The starting design is a nanobody (VHH) set against a largely helical face of its target, a RelE/ParE family toxin of a type II toxin-antitoxin system from Campylobacterales. Structures and changes in binding throughout are a model's predictions, not experimental observations.

Target sequence: MFDVQTLNEQVDNQIKELPVSLRAKFLSNMELLAEFGNKLGEPYVSAFGDGLFELRAKGKEGIARGFFTFQKDKIVIIFHCFIKKSQKTPRNELQKARKILSQIKGGK

Starting nanobody: QVQLVESGGGLVQPGRSLRLSCAASGYLLRLYDMAWYRQAPGKQRELVASIDVFDNTNYADSVKGRFTISRDNGKNTVYLQMNSLKPEDTAVYYCNVVYHGYWGQGTQVTVSS

Modelled complex:
Amino acid sequence: MFDVQTLNEQVDNQIKELPVSLRAKFLSNMELLAEFGNKLGEPYVSAFGDGLFELRAKGKEGIARGFFTFQKDKIVIIFHCFIKKSQKTPRNELQKARKILSQIKGGK
Amino acid sequence: QVQLVESGGGLVQPGRSLRLSCAASGYLLRLYDMAWYRQAPGKQRELVASIDVFDNTNYADSVKGRFTISRDNGKNTVYLQMNSLKPEDTAVYYCNVVYHGYWGQGTQVTVSS
């Protein structure tokens, strides 16, 4: 079983601020991620290369998306969460996620 | 698999107190809205207290001023402090993650002379 964590309080707030029913679906998918880890795939997870993954939950308010990475010892870090109606991940959000992931790998 | 385990029930005299605990494993409790429900024999399950992710609380009228819901996110645990217990509080008490359809076995609270 994987240990799914958030990077910090800012990410906690991003999840807490999701619409209530969409937050419930996103949290349910975090539970699947904890159970299946790297075996959890589409439609719940997309891979973007270089250790970057996106957890998704769909609802009437749009698509909740959480960028995450795997760490050693079965740890998963969700480090950026947002909501969009578009099915494609916006380029600005992808660029932001790659910057944050670089900072995580840099060991600040 | 993720689990919720209720504990702290028992047999007590009217006017006494009990503290129920709900331990979460596999949940980041701080991200969930949580609730306590109760069910007396032959009755429907009823909401007792709730706490949202921002710590706003709500209570059934029958328990206001006597019961307090709280959580300790560090211990991944939700509590129900039950003061001034009455025979009418006798029930099986369940904690629940709001919007989940699963119920544990609950913990029996019996208030009797």
């Amino acid at each position: 079983m994987f240990d799914v964590q958030t990077l910090n309080e800012q990410v906690d707030n991003q999840i807490k601020e999701l619409p209530v029913s969409l937050r419930a679906k996103f949290l349910s998918n975090m539970e699947l991620l904890a159970e299946f880890g790297n075996k959890l795939g589409e439609p719940y997870v997309s891979a973007f290369g270089d250790g970057l993954f996106e957890l998704r939950a769909k609802g009437k308010e749009g698509i909740a998306r959480g960028f995450f990475t795997f760490q050693k010892d079965k740890i998963v870090i969700i480090f950026h969460c947002f909501i969009k109606k578009s099915q494609k991940t916006p380029r600005n959000e992808l660029q932001k996620a790659r910057k944050i992931l670089s900072q995580i790998k840099g060991g600040k | 698999q993720v689990q919720l385990v209720e504990s702290g029930g028992g047999l007590v005299q009217p006017g006494r107190s009990l503290r129920l605990s709900c331990a979460a494993s596999g949940y980041l409790l701080r991200l969930y809205d949580m609730a306590w429900y109760r069910q007396a024999p032959g009755k429907q399950r009823e909401l007792v207290a709730s706490i949202d992710v921002f710590d706003n609380t709500n209570y059934a009228d029958s328990v206001k001023g006597r019961f307090t819901i709280s959580r300790d996110n560090g211990k991944n645990t939700v509590y129900l402090q039950m003061n001034s217990l009455k025979p009418e509080d006798t029930a099986v008490y369940y904690c629940n993650v709001v919007y989940h359809g699963y119920w544990g076995q609950g913990t029996q609270v019996t208030v009797s002379s």

Residues are numbered sequentially along each chain, not by an antibody convention. CDR1 supplies most of the contacts. Its L31 lies against target D12, I15, K16 and L27, while R30 forms a salt bridge with target D12 and a hydrogen bond to T6. Binder Y32 rests on target L27 and hydrogen-bonds to E31, and binder D33 pairs with target R23.

In CDR2, V53 and F54 meet target K16, with V53 also reaching R23. In CDR3, Y99 covers target V20 and A24, and framework V2 touches target E31. This design is the first reference, and each trial is made from and compared with the reference of the moment.

## Trial 1: positions 32 and 33

Y32I and D33W, both in CDR1, are together predicted to be strongly deleterious. The model finds no reliable docking for the variant. Isoleucine lacks the hydroxyl that tyrosine offers target E31, and tryptophan puts a bulky, neutral ring in place of the carboxylate paired with target R23. Either loss could be responsible.

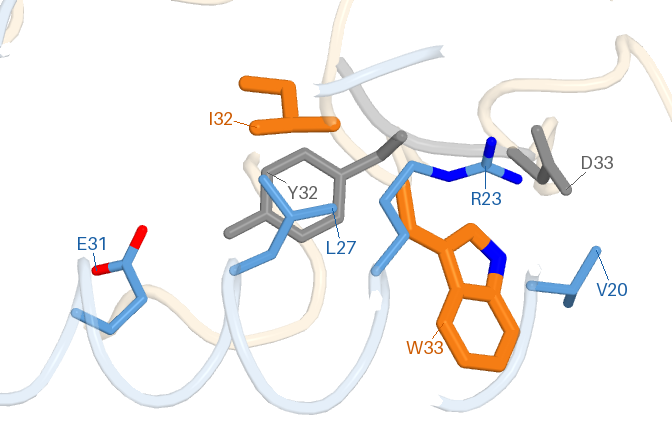
Y32I and D33W near target R23, L27 and E31, with old side chains in gray, new ones in orange and target residues in blue. These views use one predicted model apiece and draw its polar contacts as dashes; the text goes by what most predictions agree on, which may be fewer bonds.

## Trial 2: positions 30 and 54

With R30E in CDR1 and F54I in CDR2, the nanobody is a much poorer predicted binder, and its placement becomes uncertain. Glutamate would bring a negative charge beside target D12, where arginine forms a salt bridge. That reversal is a plausible cause, although removing the ring from target K16 may also matter.

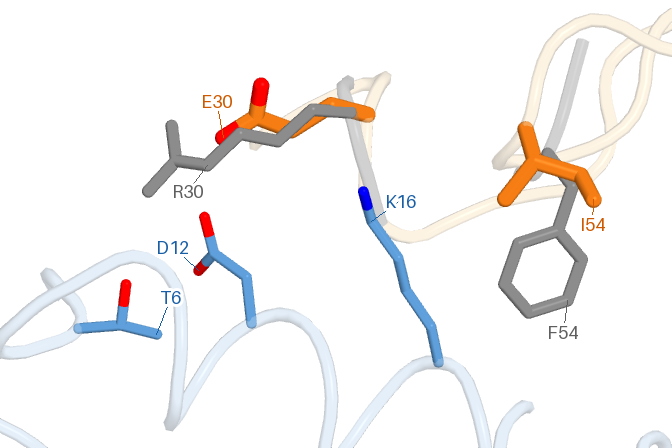
R30E and F54I laid onto the earlier pose, with target T6, D12 and K16.

## Trial 3: position 54

The single substitution F54H ranks higher. Histidine lies against target K16 as phenylalanine does, and in CDR3, binder H100 gains a hydrogen bond to target S28. A smaller, more polar ring may suit the charged surroundings of the lysine, though the local contacts show no clear cause. F54H enters the reference.

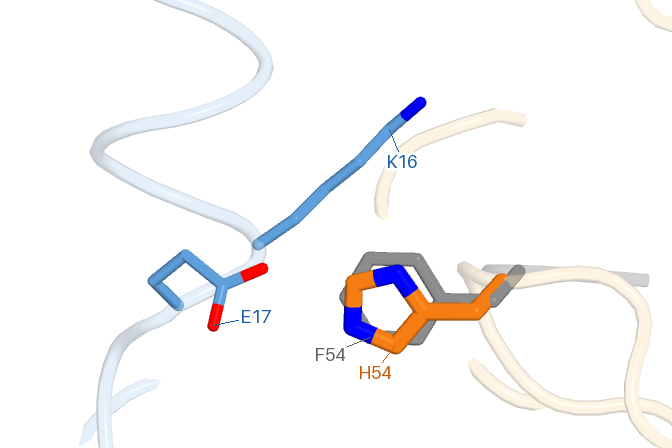
F54H beside target K16 and E17.

## Trial 4: positions 30, 32 and 54

Combining R30H, Y32L and H54Y gives a far poorer predicted binder. Binder H30 hydrogen-bonds to target D12, but the salt bridge and the bond to T6 are gone. Binder L32 keeps the contact with target L27 without the hydrogen bond to E31. Y54 still meets target K16, while binder H100 loses its contact with target L27. The pattern suggests that packing alone cannot replace the polar links of CDR1.

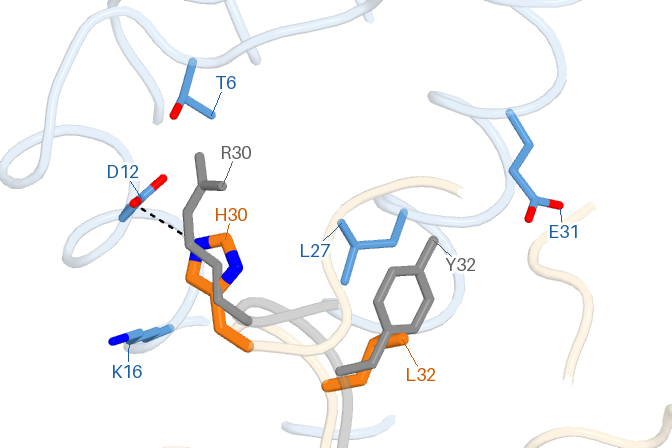
R30H and Y32L with target T6, D12, K16, L27 and E31.

## Trial 5: positions 31 and 99

L31K in CDR1 and Y99L in CDR3 rank much lower as a pair, and no dependable binding mode emerges. Lysine would carry a charge into the site around target I15 and L27, while leucine changes the side chain resting on target V20. This trial cannot separate the effects.

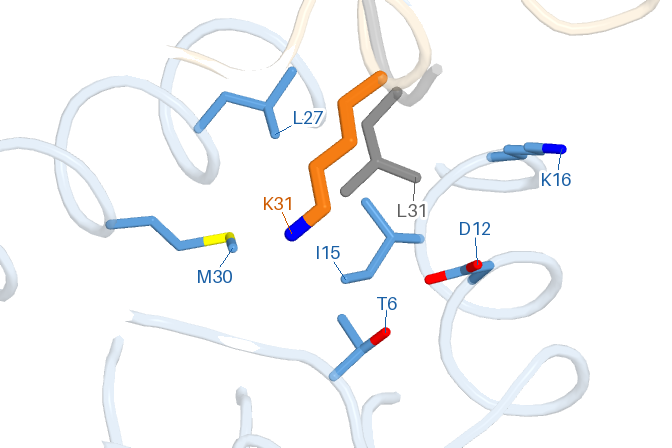
L31K laid onto the earlier pose, among target D12, I15, K16 and L27.

## Trial 6: positions 31, 53 and 102

The set L31F, V53L and Y102N is predicted to be highly deleterious. F31 keeps the leucine's partners and adds target T6, and L53 still meets target K16 and R23. In CDR3, however, N102 gives up the packing and hydrogen bond that tyrosine makes with target E31.

Elsewhere, binder D33 loses its salt bridge to target R23, and binder Y99 and H100 part from target V20 and L27 respectively. The larger side chains may shift the loops, but no single substitution can be blamed.

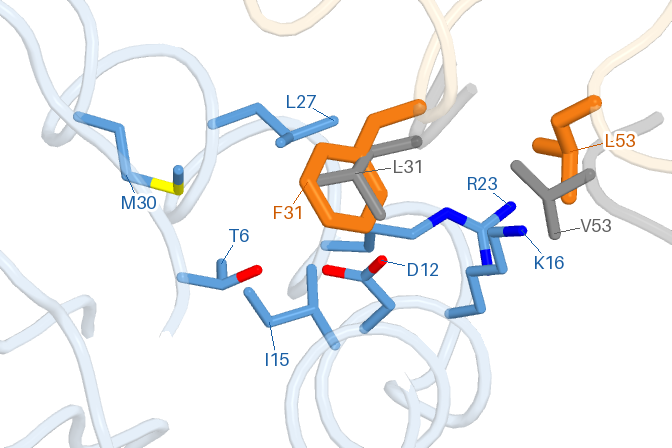
L31F and V53L with target D12, I15, K16, R23 and L27.

## Trial 7: positions 28 and 98

L28M in CDR1, together with V98E in CDR3, yields a better predicted binder. Leucine only grazes target V4 and M30, whereas methionine settles against Q5 on the target's strand, perhaps helped by its longer, flexible chain. Position 98 has no lasting contact with the target either way, though an indirect contribution remains possible. Both substitutions are carried forward.

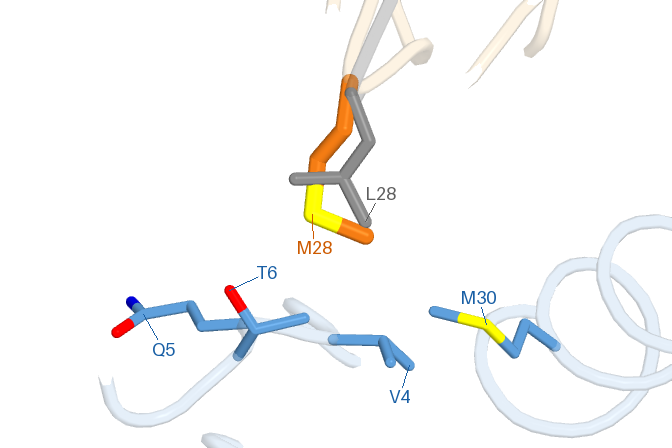
L28M near target V4, Q5, T6 and M30.

## Trial 8: positions 28 and 100

A variant carrying M28I and H100Y ranks far below the reference. The branched isoleucine merely brushes target V4, Q5 and M30. Tyrosine preserves the packing on target A24 and L27, but hydrogen-bonds to the A24 backbone instead of S28. Looser contact with the strand and a larger ring on the helix could both contribute.

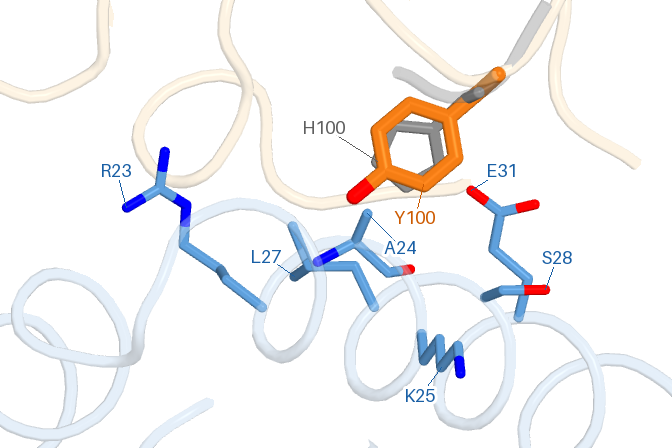
H100Y beside target A24, L27 and S28.

## Trial 9: position 31

L31K alone is predicted to be severely deleterious, leaving the model unable to place the nanobody with confidence. It is therefore enough to account for the result of trial 5. Leucine fits between hydrophobic target I15 and L27 and the side chains of D12 and K16. Burying a positive charge there is probably costly, even with an aspartate nearby.

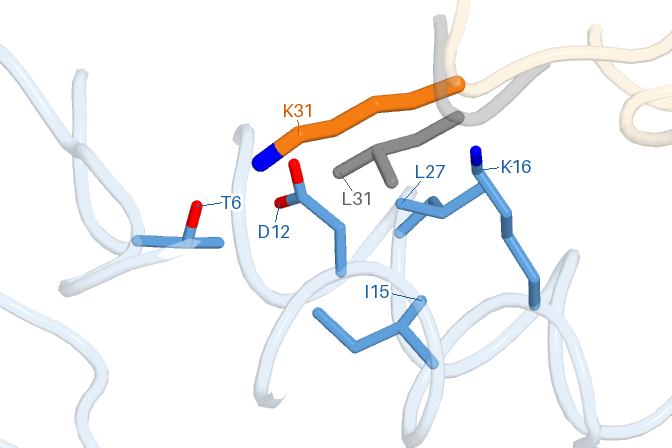
L31K laid onto the earlier pose, with target T6, D12, I15, K16 and L27.

## Trial 10: positions 27, 99 and 100

Y27K in CDR1, with Y99T and H100F in CDR3, makes a poorer predicted binder. Lysine gains a salt bridge to target E31, which tyrosine hardly touches. The short threonine, however, makes only glancing contact with target V20 and A24. Phenylalanine covers target A24, L27 and S28 but cannot keep histidine's hydrogen bond to the serine. The CDR3 losses appear to outweigh the new charge pair.

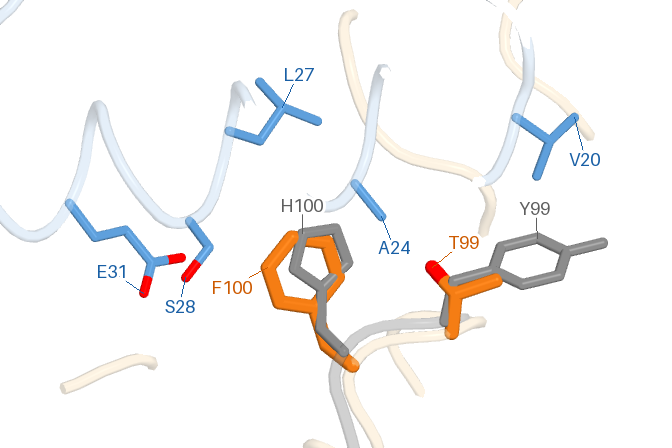
H100F and Y99T with target V20, A24, L27 and S28.

## Trial 11: positions 58 and 99

N58K in CDR2 and Y99R in CDR3 are jointly predicted to be neutral. Neither residue at position 58 holds a contact with the target. Arginine keeps tyrosine's contact with target V20 and extends to A24, but brings its positive charge near target R23. Binder H54 also gains a hydrogen bond to the backbone of target K16. Gains and repulsion may cancel, and the reference stays unchanged.

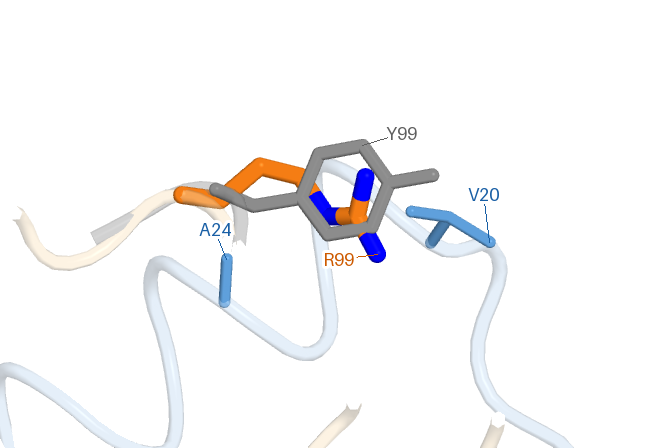
Y99R beside target V20 and A24.

## Trial 12: position 99

On its own, Y99R ranks about level with the reference. Arginine again rests on target V20, close to the like charge of R23. Its aliphatic stem can apparently stand in for the tyrosine ring, with no net advantage. The substitution is not adopted here.

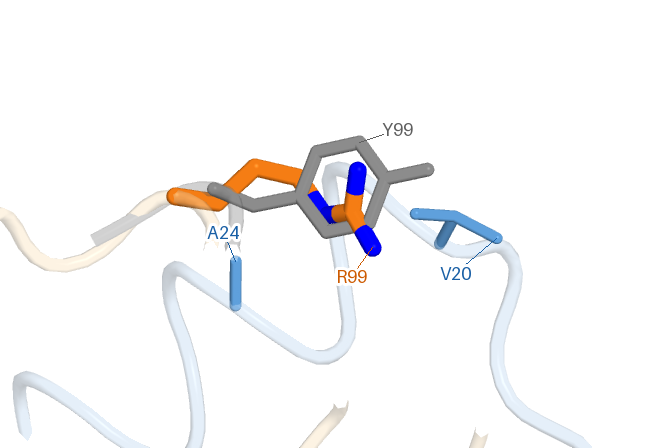
Y99R alone, with target V20 and A24.

## Trial 13: positions 27, 58 and 99

Y27I, N58K and Y99R together are predicted to be beneficial. Isoleucine, like tyrosine, only skims target E31. K58 stays clear of the target, and R99 covers target V20 and A24 near R23. The sole difference from trial 11 is Y27I, which points to that substitution in this background, although its contacts do not explain the gain. All three join the reference.

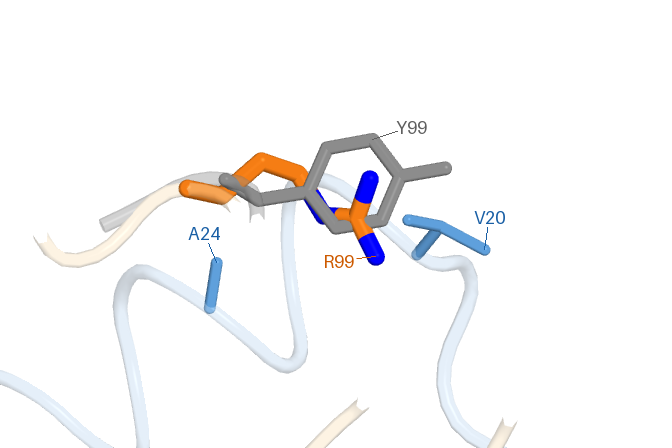
Y99R in this variant, next to target V20 and A24.

## Trial 14: positions 27, 28 and 99

The reversions I27Y, M28L and R99Y rank lower. Binder Y27 has no persistent contact with the target, and Y99 keeps target V20 but not A24. Methionine in the reference lies on target Q5 and T6, whereas leucine just grazes V4, Q5 and M30. The result agrees with trials 7 and 13 without apportioning the loss.

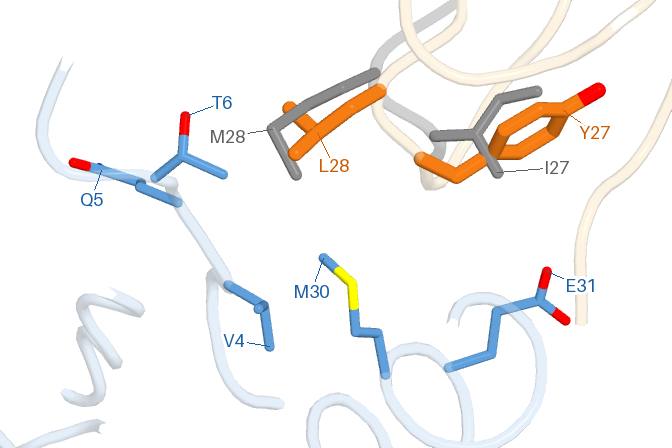
M28L and I27Y near target V4, Q5, T6, M30 and E31.

## Trial 15: position 53

V53T in CDR2 produces a poorer predicted binder. Threonine keeps the contact with target K16 but trades packing on R23 for a hydrogen bond to it. Because the side chains are similar in shape, the comparison mainly tests polarity. A methyl against the arginine seems worth more than a hydroxyl that must shed water to bond.

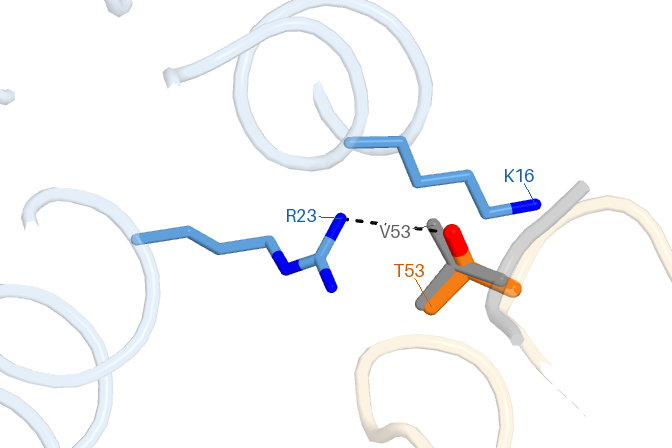
V53T with target K16 and R23.

## Trial 16: positions 27, 31 and 102

With I27L, L31Y and Y102R, the design ranks much lower and has no trustworthy docked structure. Tyrosine may be too large or polar for the leucine's site by target I15 and L27. Arginine at 102 could in principle pair with target E31, but replaces a ring that both packs and hydrogen-bonds there. The effect of the milder change at binder position 27 is unknown.

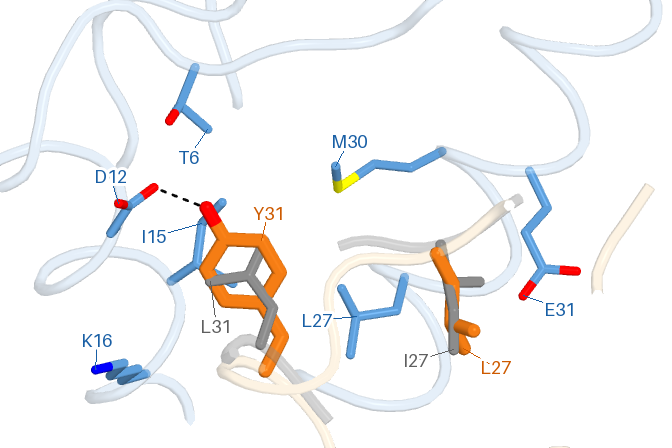
L31Y and I27L with target D12, I15, K16, L27 and E31.

## Trial 17: positions 30 and 31

R30Y and L31P in CDR1 are predicted to be very deleterious. The nanobody adopts a different pose, with Y30 against target Q103 and P31 against target L7 and Q103, its backbone hydrogen-bonded to N8. The salt bridge to target D12 and the packing on I15 and L27 disappear, suggesting that the original pair helps fix the binding site.

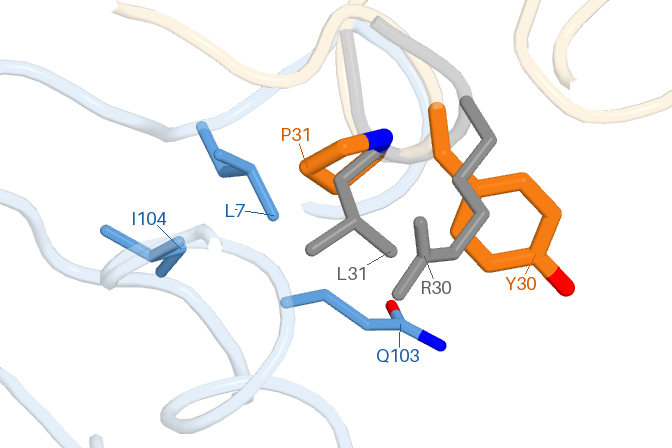
R30Y and L31P near target L7, Q103 and I104, with the old binder laid onto the new pose.

## Trial 18: positions 28 and 54

M28L paired with H54Y ranks below the reference. Leucine only brushes the target strand where methionine rests on Q5 and T6. Tyrosine stays on target K16 and adds a hydrogen bond to its backbone. Binder I27 gains contact with target E31, while R99 loses target A24. Weaker strand packing is a plausible cause, as in trial 14, but H54Y may share responsibility.

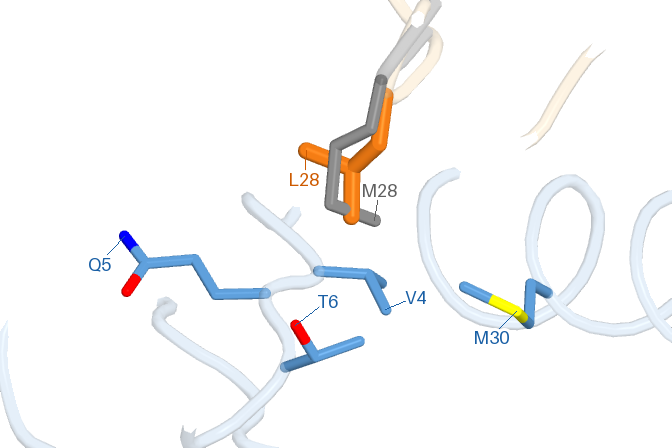
M28L beside target V4, Q5, T6 and M30.

## The resulting design

The best design is that of trial 13, carrying Y27I, L28M, F54H, N58K, V98E and Y99R. It is a far better predicted binder than the start, and its interface is modelled with confidence.

Final nanobody: QVQLVESGGGLVQPGRSLRLSCAASGIMLRLYDMAWYRQAPGKQRELVASIDVHDNTKYADSVKGRFTISRDNGKNTVYLQMNSLKPEDTAVYYCNVERHGYWGQGTQVTVSS

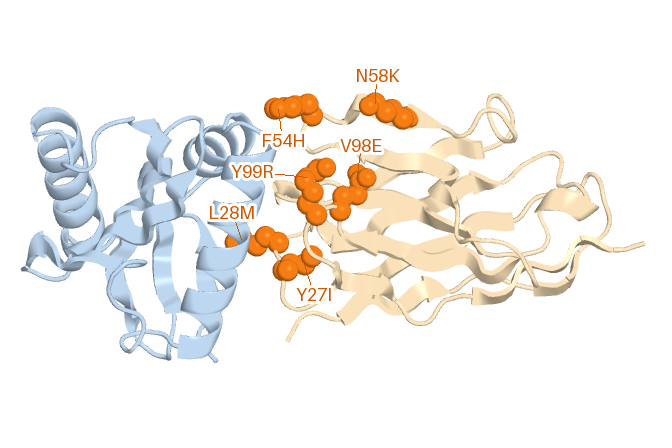
The final complex, with the target in pale blue, the binder in pale orange and side chains that differ from the start as orange spheres.

The predictions favor an intact CDR1 core. Binder L31 supplies a medium-sized aliphatic side chain against target I15 and L27. Around it, R30 offers a positive charge to target D12, Y32 a hydroxyl to E31, and D33 a negative charge to R23. Lysine at binder position 31 is strongly disfavored, as is every combination tried that alters this core.

Beside the core, the predictions favor methionine at 28 on the target strand, nonpolar valine at 53 against target K16 and R23, and histidine rather than phenylalanine at 54. In CDR3, the favored designs keep H100 and Y102, rings that both pack and hydrogen-bond, at target S28 and E31 respectively. Position 99 accepts tyrosine or arginine over target V20. Isoleucine at 27 appears helpful despite little contact, while K58 and E98 have no demonstrated role of their own.

The changes to avoid, according to these predictions, are charge or extra bulk at binder position 31, loss of the CDR1 salt bridges, and new polar contacts bought at the cost of existing packing.